# Design review: a nanobody against a pyridoxamine 5'-phosphate oxidase N-terminal domain-containing protein

The target was a bacterial pyridoxamine 5'-phosphate oxidase N-terminal domain-containing protein.

Target sequence: MDLLNHAARAALTAGHLAHLVTLDPDGAPQVSIVWTGLDADEIVTGHLFATKKVRNCERDPRVAISLETGGRNEMGLDNYLVVHGTARIQEGGAPELLQRLAAVYLGPGVPFPPMPDPPPGFVLRTSPTRVLGVGPWGV

Starting nanobody, numbered sequentially rather than by an antibody scheme: QLQLVESGGGLVQAGGSMRLSCAASGSIIDDFMGWHRQAPGKQRELVAAIIDGETYYDDSVKGRFTISRDNTKNTVYLQMNSLKVEDTAVYYCARIRDVFMRPDYWGQGTQVTVSS

This is the structural model for those sequences.
Amino acid sequence: MDLLNHAARAALTAGHLAHLVTLDPDGAPQVSIVWTGLDADEIVTGHLFATKKVRNCERDPRVAISLETGGRNEMGLDNYLVVHGTARIQEGGAPELLQRLAAVYLGPGVPFPPMPDPPPGFVLRTSPTRVLGVGPWGV
Amino acid sequence: QLQLVESGGGLVQAGGSMRLSCAASGSIIDDFMGWHRQAPGKQRELVAAIIDGETYYDDSVKGRFTISRDNTKNTVYLQMNSLKVEDTAVYYCARIRDVFMRPDYWGQGTQVTVSS
Repeated sequence: MDLLNHAARAALTAGHLAHLVTLDPDGAPQVSIVWTGLDADEIVTGHLFATKKVRNCERDPRVAISLETGGRNEMGLDNYLVVHGTARIQEGGAPELLQRLAAVYLGPGVPFPPMPDPPPGFVLRTSPTRVLGVGPWGV
Repeated sequence: QLQLVESGGGLVQAGGSMRLSCAASGSIIDDFMGWHRQAPGKQRELVAAIIDGETYYDDSVKGRFTISRDNTKNTVYLQMNSLKVEDTAVYYCARIRDVFMRPDYWGQGTQVTVSS
């Protein structure tokens, strides 16, 4: 049973900016903007450095990802998608993922990251546990 | 609107040292900050960045340059040691947004000239 239906998968790969929520050591939410992609049933985000969001996921894998997806429902409410999940950290692969996502977010052929020899970084892989929102998400 | 003002550039002999400063008009405590440089006839390139406690350095400056910041003064520094003629460039302070690694605010730049 896949929690992400076809419409949700399309939204997560369409180049919408997403808010990634992670938990700080004291339990406070930390929110940052990310690009999202999909590999099979995992939402993927790329990170060049071991920043707070990466360190937070290493300690506590619970995350939430939210995005405005465009369009409105039949009641006139703006659509949005929220995915709760658990993140696992893959060491390496961030420049390759970010280049793939740049084709969507910045346009085809735009080089990214904008630095020579970027660090291999981290890919956060989020397995969904709950889907919410307004829109054709089946929830 | 955030303003960034660089200072500390000038003329220095090869092998010498220089410290650049970047004063911000507001708080930068939550920002990723970087130094870029543009040599004559070349594109602007990222030299160093400080990102949530992590630092990045271009290979050409590793071991010679150190980026740091003082959040109480809203200031970012670039300590440049063992300077080489090829370090000659205009150096720009920039605020970098996390996911994009692209600056959204730039300073006006400060010239560093390294003579042989």

All structures and changes in binding described here were computed predictions, not laboratory measurements.

## Step 1: Gly53 to Glu

The binder carrying Gly53 to Glu was predicted to bind about as well as the starting design, which remained the current lead. This CDR2 position made no stable contact with the target as either glycine or glutamate.

Elsewhere, binder Phe32 came against target Phe49, and binder Ile51 replaced Asp52 in packing against target Thr51. The added carboxylate had no partner, which probably explained its lack of effect.

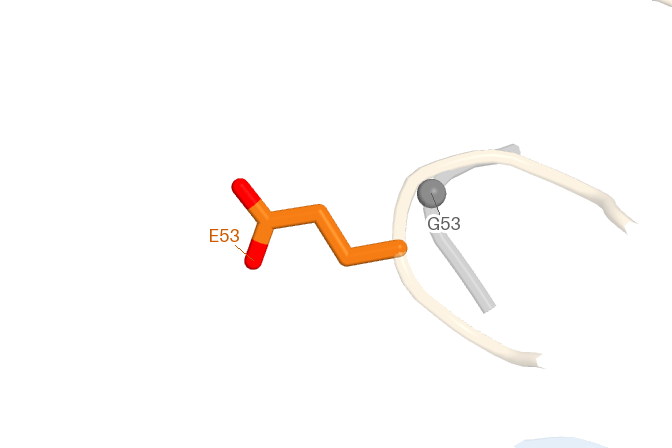
Gly53 to Glu, with the old side chain in gray and the new one in orange; target residues, blue in the close-ups, were too distant to be drawn here. Dashes in these pictures mark polar contacts in a single prediction; the text follows the consensus of the predictions, so the two can differ.

## Step 2: Asp98 to Met

Predicted binding after Asp98 to Met was worse than that of the current lead, and the mutation was dropped. Asp98, in CDR3, had no consistent target contact in the lead, and the methionine variant could not be placed reliably on the target. The contacts therefore did not explain the loss, although removing a negative charge may have contributed.

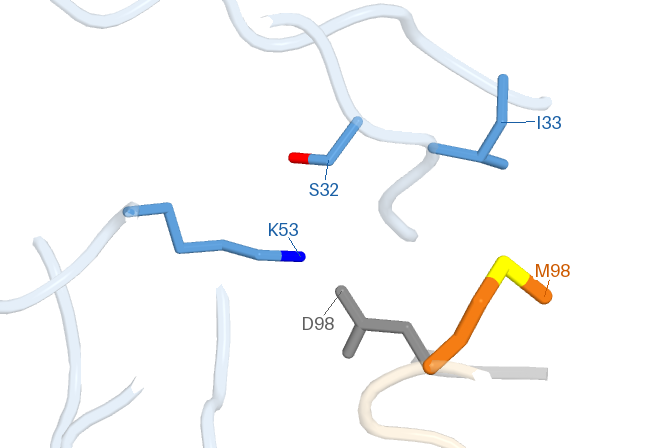
Asp98 to Met, with target Ser32, Ile33 and Lys53.

## Step 3: Phe100 to Asp

With Phe100 to Asp in place, the binder was predicted to outbind the current lead by a wide margin, and it became the new lead. Phe100, in CDR3, had rested against target Trp35. The aspartate kept that contact and also reached target Phe112.

A small, charged side chain is an unusual partner for aromatic rings, so packing alone hardly accounted for so large a gain. The aspartate may have favored a different CDR3 conformation, or supplied useful charge near the target's basic residues.

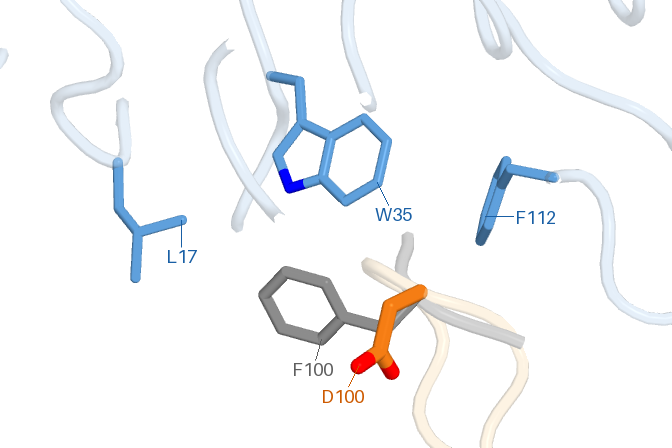
Phe100 to Asp, with target Leu17, Trp35 and Phe112.

## Step 4: Tyr56 to Met

Comparing Tyr56 to Met with the current lead gave the advantage in predicted binding to the lead. Tyr56, in CDR2, had packed against target Phe49 and Met115 and formed a hydrogen bond to the backbone of target Pro116. Methionine preserved the packing but lost the hydrogen bond.

Other contacts moved too. Binder Met101 left target Phe49 for Phe112, which binder Asp100 released, while binder Phe32 and Ile51 picked up target Phe49 and Thr51, respectively. A flexible hydrophobic chain seemed an incomplete substitute for tyrosine's rigid ring and hydroxyl.

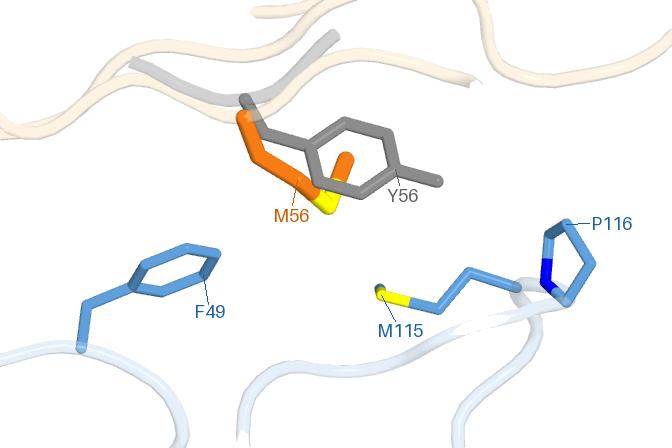
Tyr56 to Met, with target Phe49, Met115 and Pro116.

## Step 5: Tyr56 to Val

The binder carrying Tyr56 to Val fell far short of the current lead in predicted binding, so tyrosine stayed. Valine still touched target Phe49, but it lost both the packing against Met115 and the hydrogen bond to Pro116.

Binder Asp52 gained contact with target Lys52, and binder framework residue Asp59 no longer lay near the like-charged target Asp117, but these changes did not compensate. Short, branched valine probably could not span the distance from Phe49 to Met115, which would explain why it cost more than methionine.

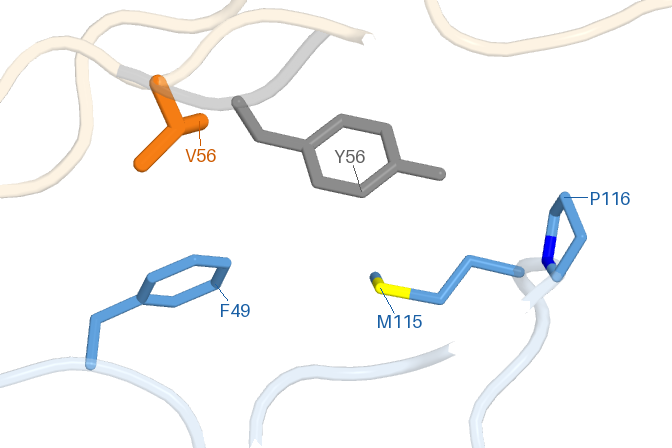
Tyr56 to Val, with target Phe49, Met115 and Pro116.

## Step 6: Asp98 to Ser

Modelled binding after Asp98 to Ser was far worse than that of the current lead, and the mutation was discarded. In this lead, which carried Asp100, binder Asp98 formed a salt bridge with target Lys53.

The serine variant yielded no trustworthy arrangement of the complex, so its contacts could not be read. Serine is polar but cannot form a salt bridge. Together with the methionine result, this suggested that the position needed a negative charge.

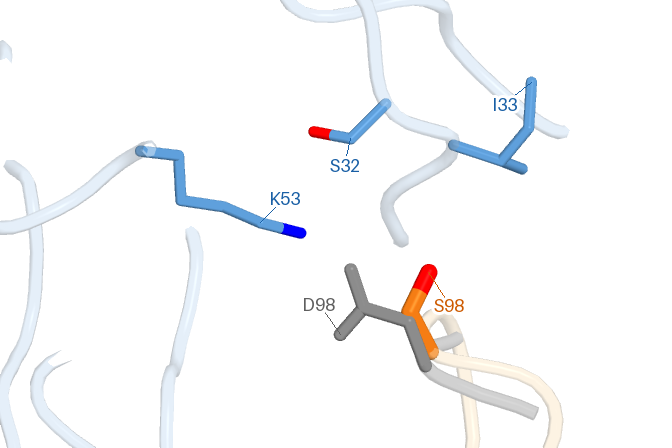
Asp98 to Ser, with target Ser32, Ile33 and Lys53.

## Step 7: Met101 to Val

With Met101 to Val in place, the binder was predicted to roughly match the current lead, which was retained. Met101, in CDR3, had lain against target Phe49 and Pro114, whereas the shorter valine reached only Pro114.

Meanwhile, binder Phe32 made contact with target Phe49, and binder Ile51 with target Thr51. These contacts may have made up for the smaller side chain, or the contact between Met101 and Phe49 may have mattered little.

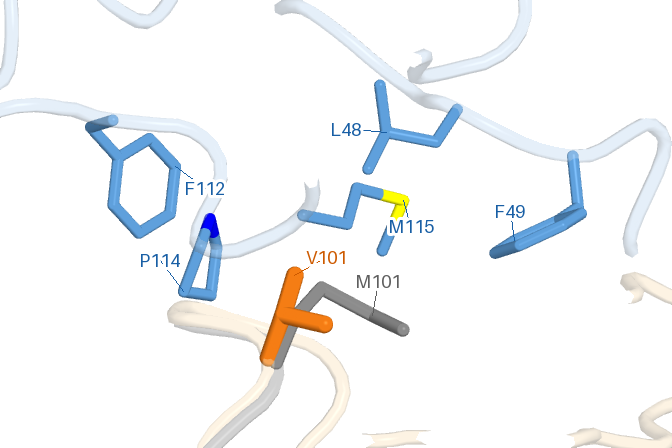
Met101 to Val, with target Leu48, Phe49, Phe112, Pro114 and Met115.

## Step 8: Met101 to Phe

Met101 to Phe against the current lead was effectively a tie in predicted binding, and methionine was kept. Phenylalanine held the contacts with target Phe49 and Pro114 and extended to Met115.

The additional hydrophobic contact brought no evident benefit. With valine and phenylalanine both tolerated, this nonpolar patch of the target seemed fairly indifferent to the size and shape of the hydrophobic residue facing it.

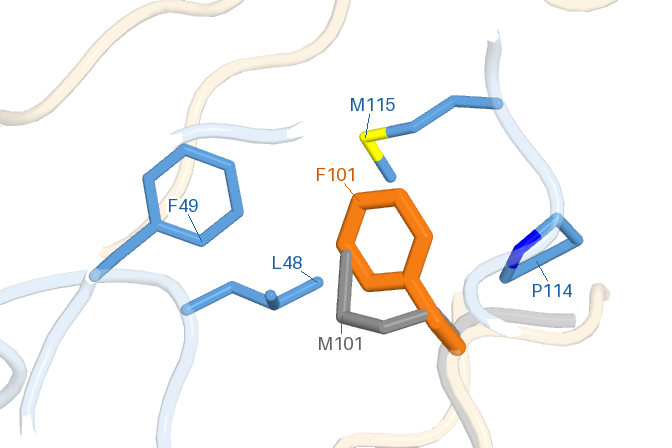
Met101 to Phe, with target Leu48, Phe49, Pro114 and Met115.

## Step 9: Asp98 to Glu

The binder carrying Asp98 to Glu outperformed the current lead in predicted binding and replaced it, carrying Glu98 forward alongside Asp100. Glutamate maintained the salt bridge to Lys53, on a target helix, with a side chain one methylene longer.

The surrounding packing shifted. Binder Phe32 gained target Phe49, binder Ile51 gained target Thr51, and binder Met101 moved from target Phe49 to Phe112 as binder Asp100 drew back from that ring. The same shifts had accompanied the unfavorable Tyr56 to Met mutation, so they were unlikely to be the whole explanation. More plausibly, the longer acid reached the lysine with better geometry.

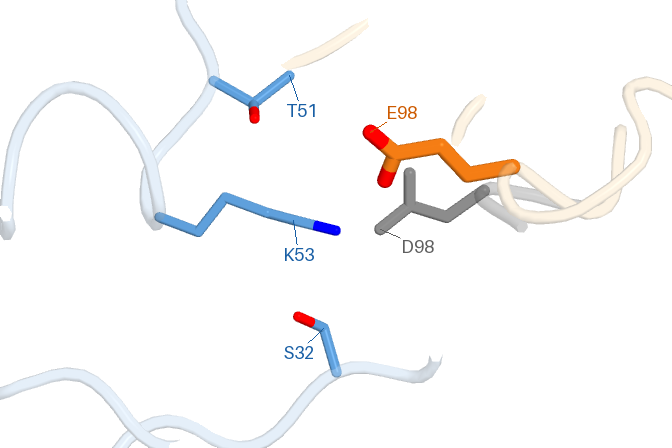
Asp98 to Glu, with target Ser32, Thr51 and Lys53.

## Step 10: Phe32 to Leu

Computed binding after Phe32 to Leu was on par with that of the current lead, which stayed unchanged. Both side chains at this CDR1 position packed against target Phe49, suggesting that an aliphatic group served as well as a ring.

Binder Tyr56 gained contact with target Pro119 and lost its hydrogen bond to the Pro116 backbone. That exchange had no clear cost, so the earlier losses at position 56 may have owed more to the missing ring than to the missing hydrogen bond.

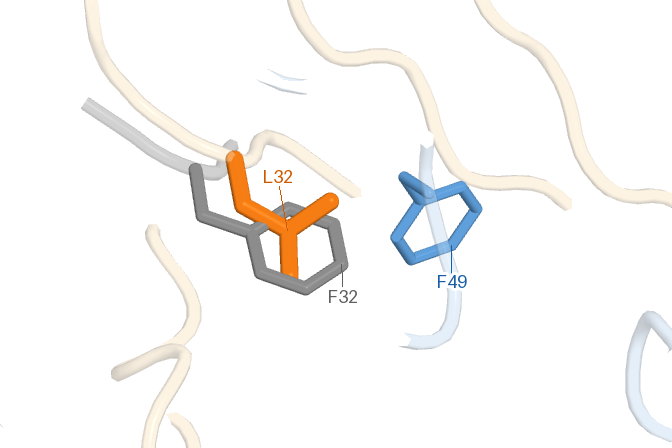
Phe32 to Leu, with target Phe49.

## Step 11: Asp100 to Ser

With Asp100 to Ser in place, the binder was predicted to bind far less well than the current lead, and aspartate was retained. In this lead, Asp100 only grazed target Trp35, Leu106 and Phe112. Serine made similarly marginal contact with target Phe112 and Pro114.

Such faint contacts did not explain a loss of this size. The result did argue against the idea that Phe100 to Asp had helped merely by removing bulk, since serine is small too. The carboxylate itself seemed to matter, perhaps through loop conformation or longer-range electrostatics.

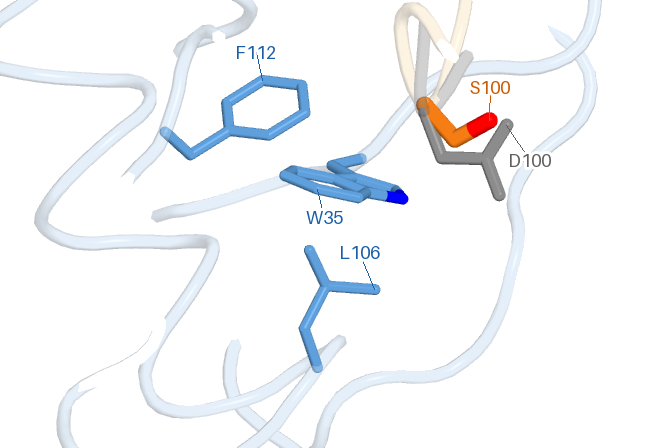
Asp100 to Ser, with target Trp35, Leu106 and Phe112.

## Step 12: Asp52 to Trp

Between Asp52 to Trp and the current lead, predicted binding favored the lead. Asp52, in CDR2, had packed against target Thr51, formed a hydrogen bond with the backbone of Lys52 and made a salt bridge with Arg55.

Tryptophan lay against Lys52 and Arg55 but made neither polar interaction. Binder Glu54 took up a salt bridge with target Arg55. Apparently, broad packing and a substitute ion pair together could not replace an acid at position 52.

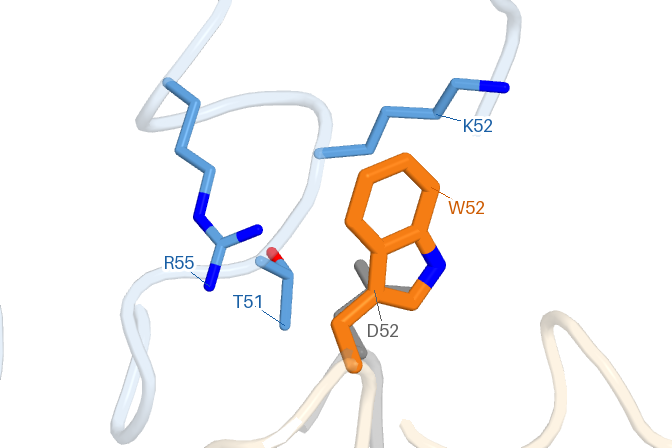
Asp52 to Trp, with target Thr51, Lys52 and Arg55.

## Step 13: Asp52 to Met

The binder carrying Asp52 to Met underperformed the current lead in modelled binding and was set aside. Methionine touched target Thr51 and Lys52, but the backbone hydrogen bond and the salt bridge to Arg55 were gone.

Because this slimmer, more flexible side chain also lost ground, missing polar interactions were a likelier cause than bulk alone.

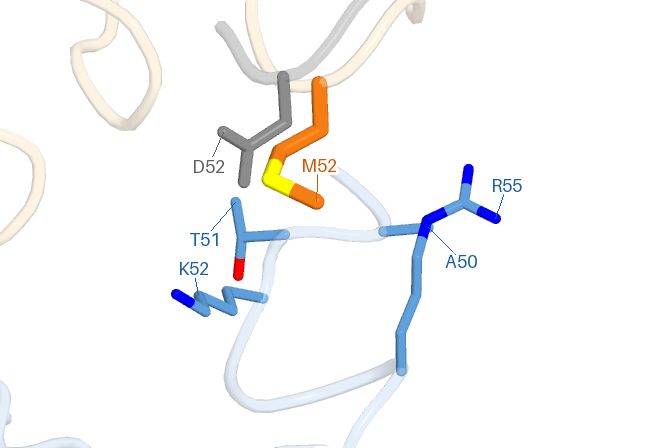
Asp52 to Met, with target Ala50, Thr51, Lys52 and Arg55.

## Step 14: Asp52 to Tyr

Predicted binding after Asp52 to Tyr was weaker than that of the current lead, so the mutation was not kept. Tyrosine packed only against target Lys52, giving up the Thr51 contact, the hydrogen bond and the salt bridge. Binder Tyr56 gained contact with target Pro119 without offsetting the loss.

A neutral hydroxyl at the end of a long aromatic side chain appeared unable to stand in for the carboxylate at this basic site.

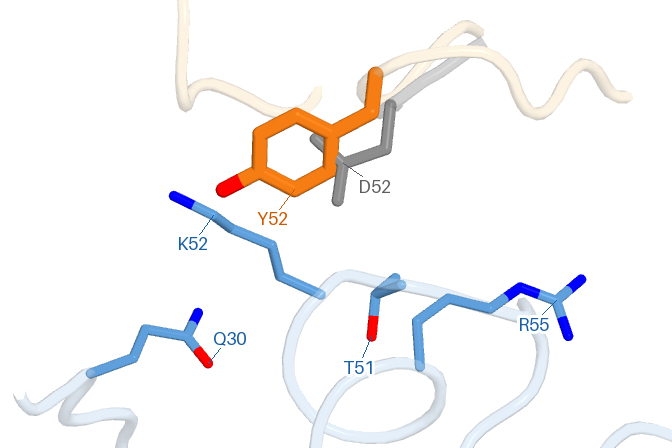
Asp52 to Tyr, with target Gln30, Thr51, Lys52 and Arg55.

## Step 15: Asp52 to Glu

With Asp52 to Glu in place, the binder was predicted to outbind the current lead and took its place. Glutamate preserved the contact with target Thr51, the hydrogen bond to the Lys52 backbone and the salt bridge with Arg55, and it added packing against Lys52. Elsewhere, binder Met101 gained contact with target Met115.

Tryptophan, methionine and tyrosine had also reached Lys52, but only glutamate did so while keeping the polar interactions. That combination was the likeliest source of the gain.

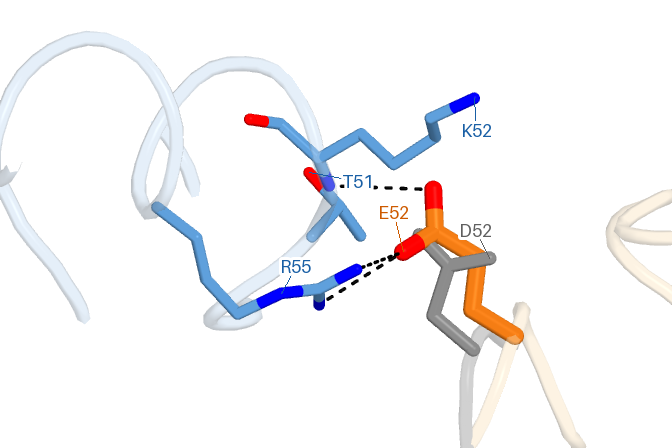
Asp52 to Glu, with target Thr51, Lys52 and Arg55.

## The final lead: Asp52 to Glu, Asp98 to Glu and Phe100 to Asp

The best design of the series combined these three mutations. It was predicted to bind far better than the starting nanobody, and its interface was modelled with confidence.

Final sequence: QLQLVESGGGLVQAGGSMRLSCAASGSIIDDFMGWHRQAPGKQRELVAAIIEGETYYDDSVKGRFTISRDNTKNTVYLQMNSLKVEDTAVYYCARIREVDMRPDYWGQGTQVTVSS

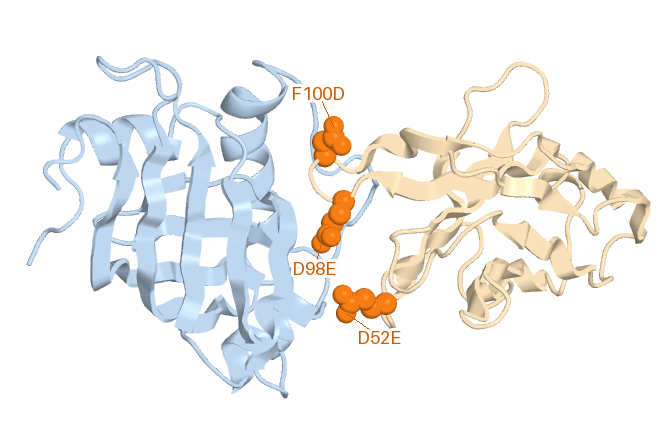
The whole final complex, with the target in pale blue, the binder in pale orange and the side chains that differ from the start as orange spheres.

## What the predictions favored for this target

The predictions favored acidic binder residues facing the target's basic helix. Glu52 engaged target Arg55 and the Lys52 backbone, while Glu98 paired with target Lys53. At both positions glutamate ranked above aspartate, and every uncharged replacement ranked below it. Binder position 100 strongly favored aspartate over phenylalanine or serine, although it had no firm target contact in the final model. An extra acid at binder position 53, which lacked a partner, brought no benefit.

The other part of the interface was hydrophobic, centered on target Phe49 and the loop from Phe112 to Pro116. Binder position 56 did best with tyrosine, which spanned target Phe49 and Met115, although its hydrogen bond to Pro116 was absent from the final model. Binder positions 32 and 101 were more permissive, accepting Phe or Leu and Met, Val or Phe, respectively.

Several binder positions went untested. In the final model, Ile51 touched target Phe49 and Thr51, Glu54 touched target Phe49 and Ala50, and Val99 lay along target Ile33, Val34 and Trp35. Binder Asp59 remained near target Asp117, a possible repulsion of unknown cost.

Overall, the predictions favored keeping Glu52, Tyr56, Glu98 and Asp100, with nonpolar side chains at 32 and 101. The changes to avoid were removing any of those three acids, even in exchange for more packing, and replacing Tyr56 with a nonaromatic side chain, especially a short one.